# Shaping a nanobody interface against ribosomal protein L7ae

The target is 50S ribosomal protein L7ae: MNKILSILGLCMKAGLLSAGDASAENAIKSQNAKLVIVADDASANTKKKFYNSCEFYKVKIVYYGNKEELGKAVGKAERSVMAVCDDGFTKKLEGLLEA

The starting nanobody, numbered sequentially along its chain, is: QVQLVESGGGLVQPGGSLRLSCVASGFTLSSSSNYVMGWFRQAPGKEREGLSRIDLNFLGETSYSDSVKGRFTISRDNAKNTVYLQMNSLKPEDTAVYYCARRHILRRRDSEYDYWGQGTQVTVSS

In silico complex, binder last:
Amino acid sequence: MNKILSILGLCMKAGLLSAGDASAENAIKSQNAKLVIVADDASANTKKKFYNSCEFYKVKIVYYGNKEELGKAVGKAERSVMAVCDDGFTKKLEGLLEA
Amino acid sequence: QVQLVESGGGLVQPGGSLRLSCVASGFTLSSSSNYVMGWFRQAPGKEREGLSRIDLNFLGETSYSDSVKGRFTISRDNAKNTVYLQMNSLKPEDTAVYYCARRHILRRRDSEYDYWGQGTQVTVSS
């Protein structure tokens, strides 16, 4: 499991990750989301929905990984979308995602 | 290495049109979902001004500054690995060196573009 996926798992254990479509959407709308990660193999509708939401609510969004590996990293079934709800975890992830 | 090369500038009369091209090498527009391309300009004695951007994700959302909205159009051709700026209804105030640039989607400020072209001169004069 690579470093990005490991950090997402730690973020989930800390209660600072909203994994899943509905949970991520709620985190975005409530301004709790600091970074949204969308799987590269998410549906076009999912990608569009979260791009538009993140633009409207001024939340950072990035495309990374696939649904299977994202779900596994956080101890769940496939997950197309997740929201990181902590500045510290976000900063670490941004550095790795930009590399 | 990532390179961006602008072309299509020149001398044009007020009210005229030009299309600028930005040819990318070292990366592929169609496989760069986490990147944004932008057009900028800088006139003598002025700060560099952001004009337009296009997201390289599958949606391809665009945005424009108020100074060019309605007159300029950003677009891309993935087959040619090229981003365009169509400039219509040109005014003397549009005279500047025009640059294309790339940034990662996680960097939202104009100062955070990491690759820049060398620029192409546009002169609007009668």
């Amino acid at each position: 499991m690579n470093k990005i996926l490991s950090i997402l798992g730690l973020c989930m254990k800390a209660g600072l990750l909203s994994a899943g479509d509905a949970s991520a959407e709620n985190a975005i709308k409530s301004q709790n989301a600091k970074l949204v990660i969308v799987a590269d193999d998410a549906s076009a509708n999912t990608k569009k929905k979260f791009y538009n939401s993140c633009e409207f609510y001024k939340v950072k969004i990035v495309y990374y990984g696939n649904k299977e590996e994202l779900g596994k990293a956080v101890g769940k079934a496939e997950r197309s979308v997740m929201a990181v709800c902590d500045d510290g975890f976000t900063k670490k992830l941004e550095g790795l995602l930009e590399a | 290495q990532v390179q961006l090369v602008e072309s299509g500038g020149g001398l044009v009369q007020p009210g005229g049109s030009l299309r600028l091209s930005c040819v990318a090498s070292g990366f592929t527009l169609s496989s760069s979902s986490n990147y944004v391309m932008g057009w900028f300009r800088q006139a003598p004695g002025k700060e560099r001004e952001g004009l337009s951007r296009i997201d390289l994700n599958f949606l391809g959302e665009t945005s424009y500054s108020d100074s060019v909205k309605g007159r300029f159009t950003i677009s891309r051709d993935n087959a040619k690995n090229t981003v365009y700026l169509q400039m219509n209804s040109l005014k003397p105030e549009d005279t500047a060196v025009y640059y294309c640039a790339r940034r990662h989607i996680l960097r939202r400020r104009d100062s955070e573009y990491d690759y820049w072209g060398q620029g192409t001169q546009v002169t609007v004069s009668s």

All structures here are computed, and the effects on binding are predictions that no experiment has checked.

## The three CDR loops

Round 1 changes the nanobody by Arg53His, Phe58Met and His104Arg, and predicted affinity decreases sharply. In the parent, the best design so far, Arg53 grazes target Glu55, Phe58 rests on target Ala44 and Lys47, and His104 lies against target Glu98. Arginine might seem a natural partner for that glutamate, but the variant cannot be placed reliably, so its contacts are unknown.

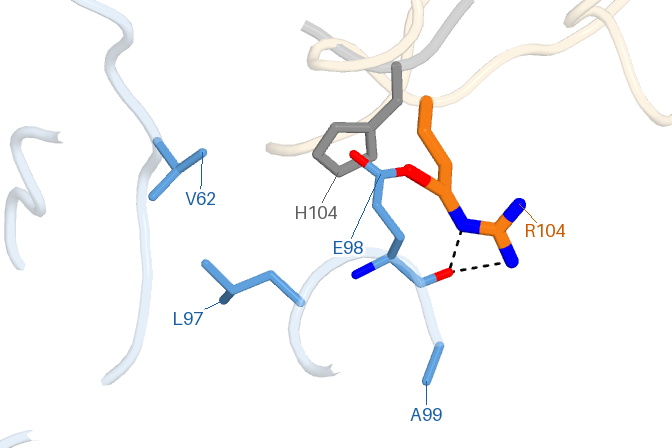
His104Arg near target Val62, Leu97 and Glu98, with the old side chain gray, the new one orange and target residues blue. Each close-up shows one of several predicted models, with close polar atoms joined by dashes; the text goes by what most predictions agree on, which may be fewer bonds.

Round 2 tries Leu29Ser, Ser33Arg and Asn34Phe in CDR1, a set strongly disfavored by the calculation. Leu29 has no stable contact, but Ser33 touches target Tyr63, and Asn34 sits against target Val62 and Tyr63, hydrogen-bonding to the latter's backbone. No dependable complex emerges, perhaps because phenylalanine is bulkier than asparagine and lacks its polar amide.

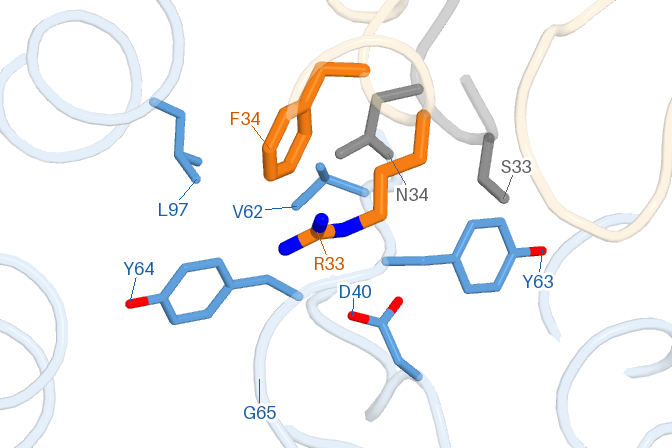
Asn34Phe and Ser33Arg near target Asp40, Val62 and Tyr63.

Round 3 pairs Asn34Ser with Phe58Leu, and predicted affinity again decreases steeply. The binding geometry is unresolved. Serine may be too short to reach the backbone of target Tyr63, while leucine offers target Ala44 and Lys47 less surface than phenylalanine.

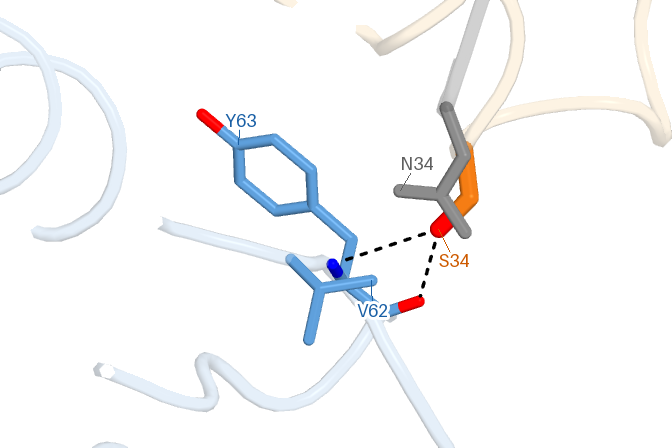
Asn34Ser beside target Val62 and Tyr63.

Round 4 combines Asn34Phe with Leu59Pro, which the calculation strongly disfavors. The parent's Leu59 leans on target Lys48 and Tyr51. Proline could distort CDR2 while CDR1 loses its amide, though no trustworthy model is available to show either effect.

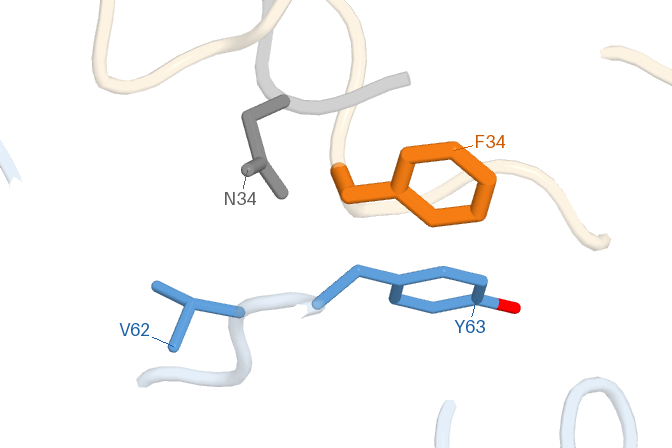
Asn34Phe beside target Val62 and Tyr63.

## The target helix around Tyr51 and its neighbors

Round 5 makes Glu61Asp, Leu106Ile and Arg108Tyr, and predicted affinity decreases. In the parent, Glu61 touches target Tyr51, and Leu106 nestles among target Lys60, Val62, Glu94 and Glu98. Arg108 forms a salt bridge with target Glu55 and a hydrogen bond to the backbone of target Val59. Tyrosine cannot supply that charge, but the variant's placement is too uncertain to assign a cause.

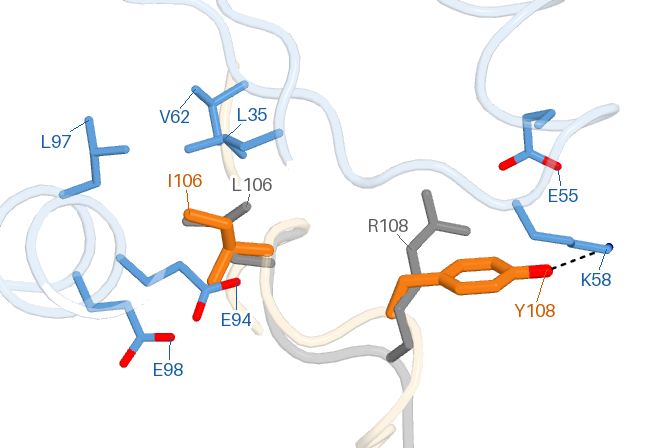
Leu106Ile and Arg108Tyr near target Glu55, Val62, Glu94 and Glu98.

Round 6 introduces Ser33Pro, Phe58Thr and Glu61Phe, and is favored by the calculation. Phe61 lies against target Lys48 as well as Tyr51, plausibly because an aromatic ring suits both a tyrosine and the hydrocarbon stem of a lysine. Thr58 trades the old ring's packing for a hydrogen bond to target Lys47, while Pro33 only brushes target Asp40 and Tyr63. The contributions cannot be separated, and all three changes enter the new parent.

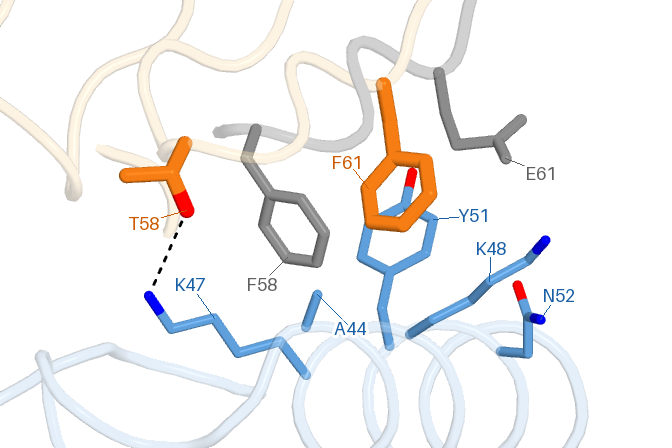
Phe58Thr and Glu61Phe near target Lys47, Lys48 and Tyr51.

## CDR2 and CDR3 across the target's helices

With Phe61Val and His104Arg in round 7, predicted affinity decreases greatly. Valine removes the ring that meets target Lys48 and Tyr51, and arginine replaces the histidine beside target Glu98. Neither variant carrying His104Arg yields a credible complex, which casts suspicion on that change without isolating it.

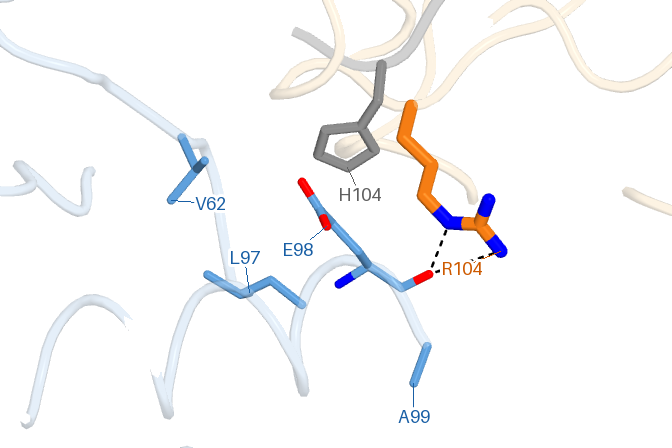
His104Arg near target Val62, Leu97 and Glu98.

Round 8 tests Arg53Ile and Leu106His, and the calculation heavily disfavors them. Arg53 only skims target Tyr51 and Glu55, whereas Leu106 fits against target Val62 and its charged neighbors. Polar histidine may suit that spot poorly, although the new contacts cannot be established.

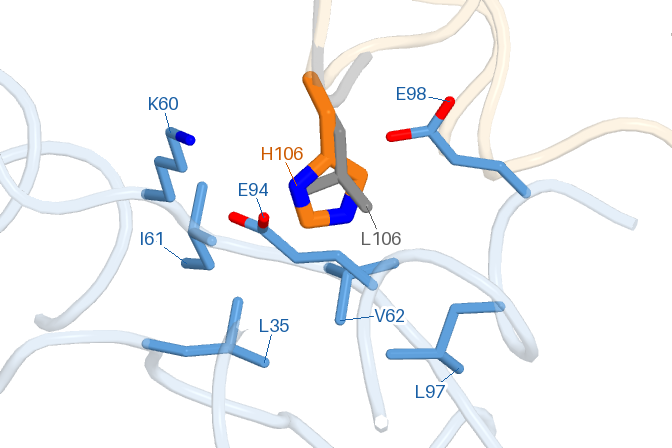
Leu106His, overlaid on the parent's pose, near target Lys60, Val62, Glu94 and Glu98.

Round 9 brings Phe61Tyr and Leu106Tyr, and predicted affinity decreases. Tyr61 keeps target Tyr51 but loses target Lys48. Tyr106 retains leucine's partners and adds a hydrogen bond to target Glu98, while binder Arg107 now sits near the similarly charged target Lys60. Lost packing and repulsion may outweigh the extra bond.

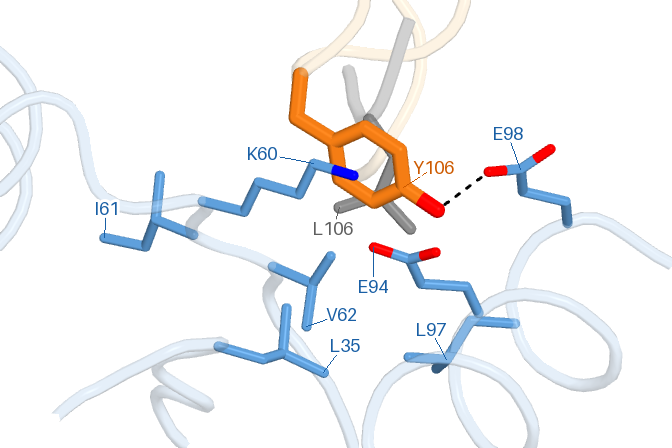
Leu106Tyr among target Lys60, Val62, Glu94 and Glu98.

Round 10, Thr58Arg with Leu59Asp, leaves predicted affinity essentially unchanged. Arg58 hydrogen-bonds to the backbone of target Ala42, but puts a positive charge near target Lys47, threonine's former partner. Leu59 covers target Ala44, Lys47 and Lys48, whereas Asp59 touches only the alanine. Gains and losses may cancel, and the parent is retained.

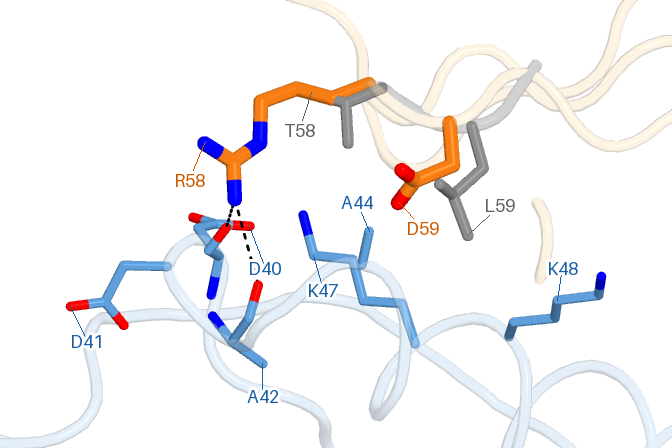
Thr58Arg and Leu59Asp near target Ala42, Ala44, Lys47 and Lys48.

Round 11 joins Leu106Tyr to Arg108His and is strongly disfavored by the calculation. No reliable binding mode is found. Histidine, shorter and mostly neutral, is unlikely to preserve Arg108's salt bridge with target Glu55. Leu106Tyr accompanies a milder loss in round 9, which points toward Arg108His, though those variants also differ at position 61.

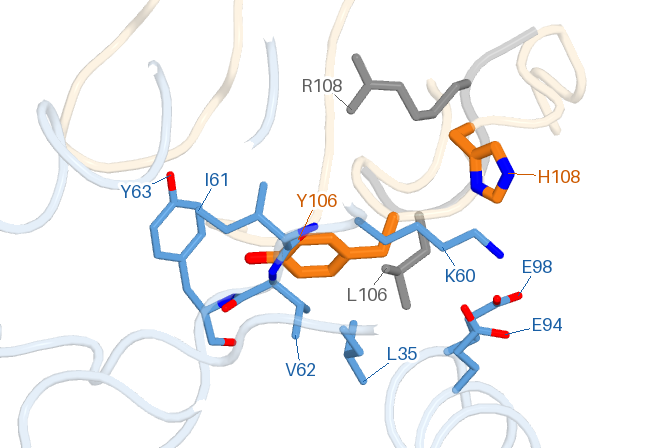
Leu106Tyr and Arg108His, overlaid on the parent's pose, near target Lys60, Val62 and Glu98.

## Around target Asp40 and Tyr63

In round 12, Pro33Asp and Asn34Val decrease predicted affinity by a wide margin. Aspartate would bring a negative charge toward target Asp40, and valine has no amide to offer the backbone of target Tyr63. Both explanations rest on the parent's structure, since the variant's is uncertain.

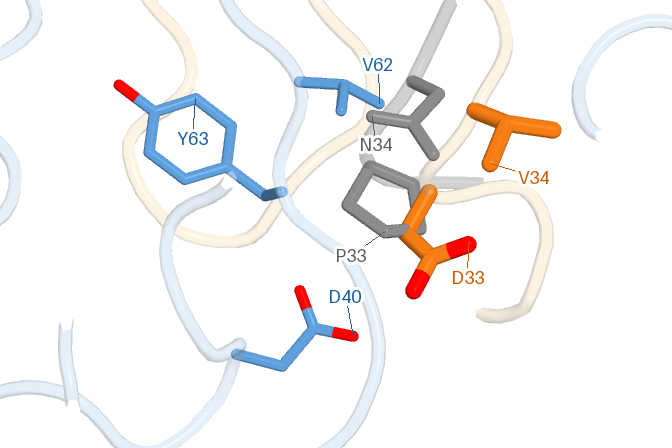
Asn34Val and Pro33Asp near target Asp40, Val62 and Tyr63.

In round 13, Pro33Gln and Asn57Gly increase predicted affinity greatly. Gln33 hydrogen-bonds to target Asp40, which proline scarcely reaches, and a long, neutral donor is a reasonable match for a carboxylate. Gly57 gives up asparagine's hydrogen bond and packing with target Tyr63, so the contacts do not explain any benefit from glycine. Elsewhere, contact with target Lys60 passes from Leu106 to Arg108, suggesting that the nanobody settles differently. Both changes are carried forward.

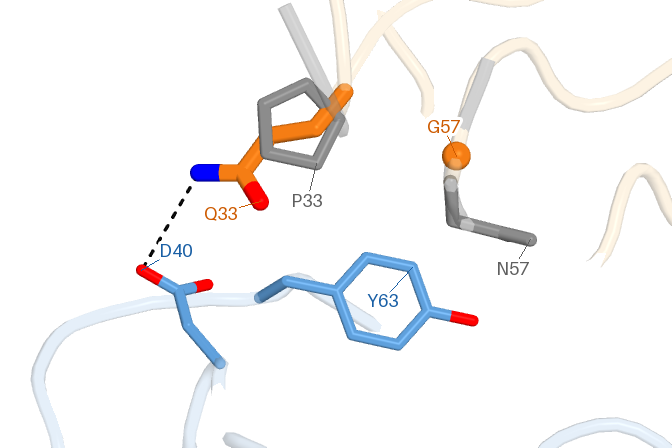
Pro33Gln and Asn57Gly near target Asp40 and Tyr63.

## Charged and nonpolar side chains in CDR2 and CDR3

Round 14 applies Arg107Gly and Arg108Lys, and the calculation strongly disfavors the result. Gly107 loses the salt bridge to target Glu98, and Lys108 fails to keep arginine's contact with target Lys60, which Leu106 touches again. Conserving a charge does not necessarily conserve a contact.

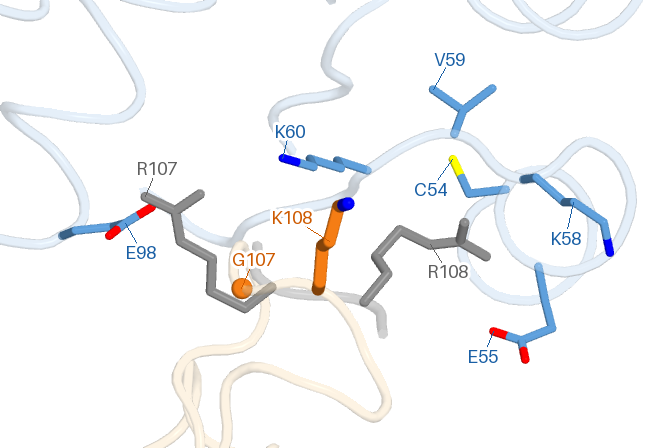
Arg108Lys and Arg107Gly near target Glu55, Lys60 and Glu98.

Round 15 makes Phe61Leu, Ile105Pro and Arg108Tyr, with a large decrease in predicted affinity. The parent's Phe61 now spans target Lys47, Lys48 and Tyr51, Ile105 lies along the target strand from Ile61 to Tyr63, and Arg108 meets target Lys60. Shrinking one side chain and constraining CDR3 with proline could disturb both loops, but the variant has no well-defined position on the target.

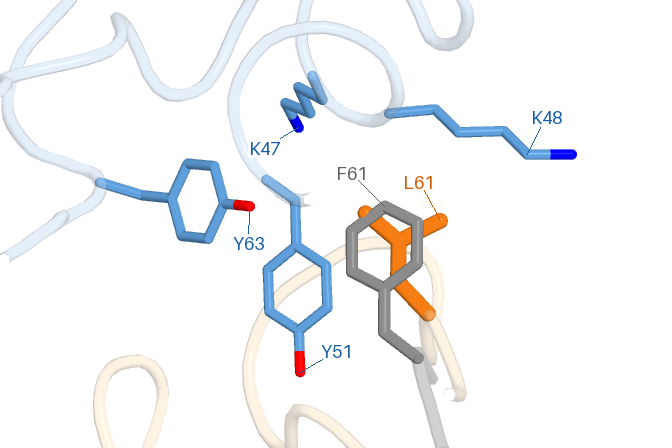
Phe61Leu near target Lys47, Lys48 and Tyr51.

Round 16 makes Arg53Lys and Asp114Asn, and predicted affinity increases. Arg53 forms a salt bridge with target Glu55 in this parent, and Lys53 preserves it. Neither residue at position 114 contacts the target consistently. The contacts therefore leave the gain unexplained, and both changes are kept.

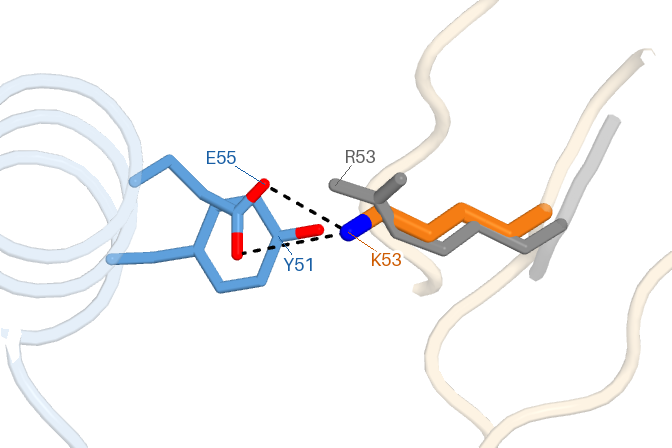
Arg53Lys beside target Tyr51 and Glu55.

## The whole interface

The round 16 design is the best overall, with predicted affinity far above the start. It carries Ser33Gln, Arg53Lys, Asn57Gly, Phe58Thr, Glu61Phe and Asp114Asn.

Its sequence is: QVQLVESGGGLVQPGGSLRLSCVASGFTLSSSQNYVMGWFRQAPGKEREGLSKIDLGTLGFTSYSDSVKGRFTISRDNAKNTVYLQMNSLKPEDTAVYYCARRHILRRRDSEYNYWGQGTQVTVSS

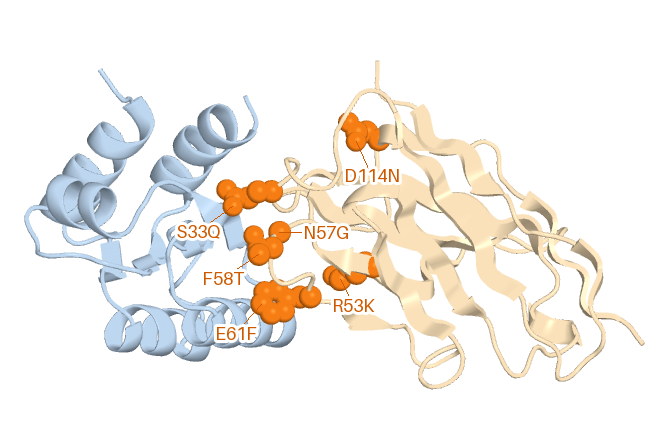
The final complex, with the target pale blue, the binder pale orange and side chains that differ from the start as orange spheres.

The predictions favor a binder that covers the target's strand and nearby helices with nonpolar side chains. Leu59 and an aromatic Phe61 serve the helix carrying target Ala44, Lys47, Lys48 and Tyr51, while aliphatic Ile105 and Leu106 gather around target Val62. Polar partners complete the fit: Gln33 for target Asp40, Asn34 for the backbone of target Tyr63, and positive charges at 53 and 107 for target Glu55 and Glu98. His104 also rests on target Glu98, and Arg108 reaches target Lys58 and Lys60. Binder positions 57 and 58 can be small.

The calculations argue against replacing Asn34, His104, Leu106 or Arg108, removing the charge at 53 or 107, shrinking Phe61, or placing proline at 59 or 105. Each of these warnings is an inference from changes made in combination.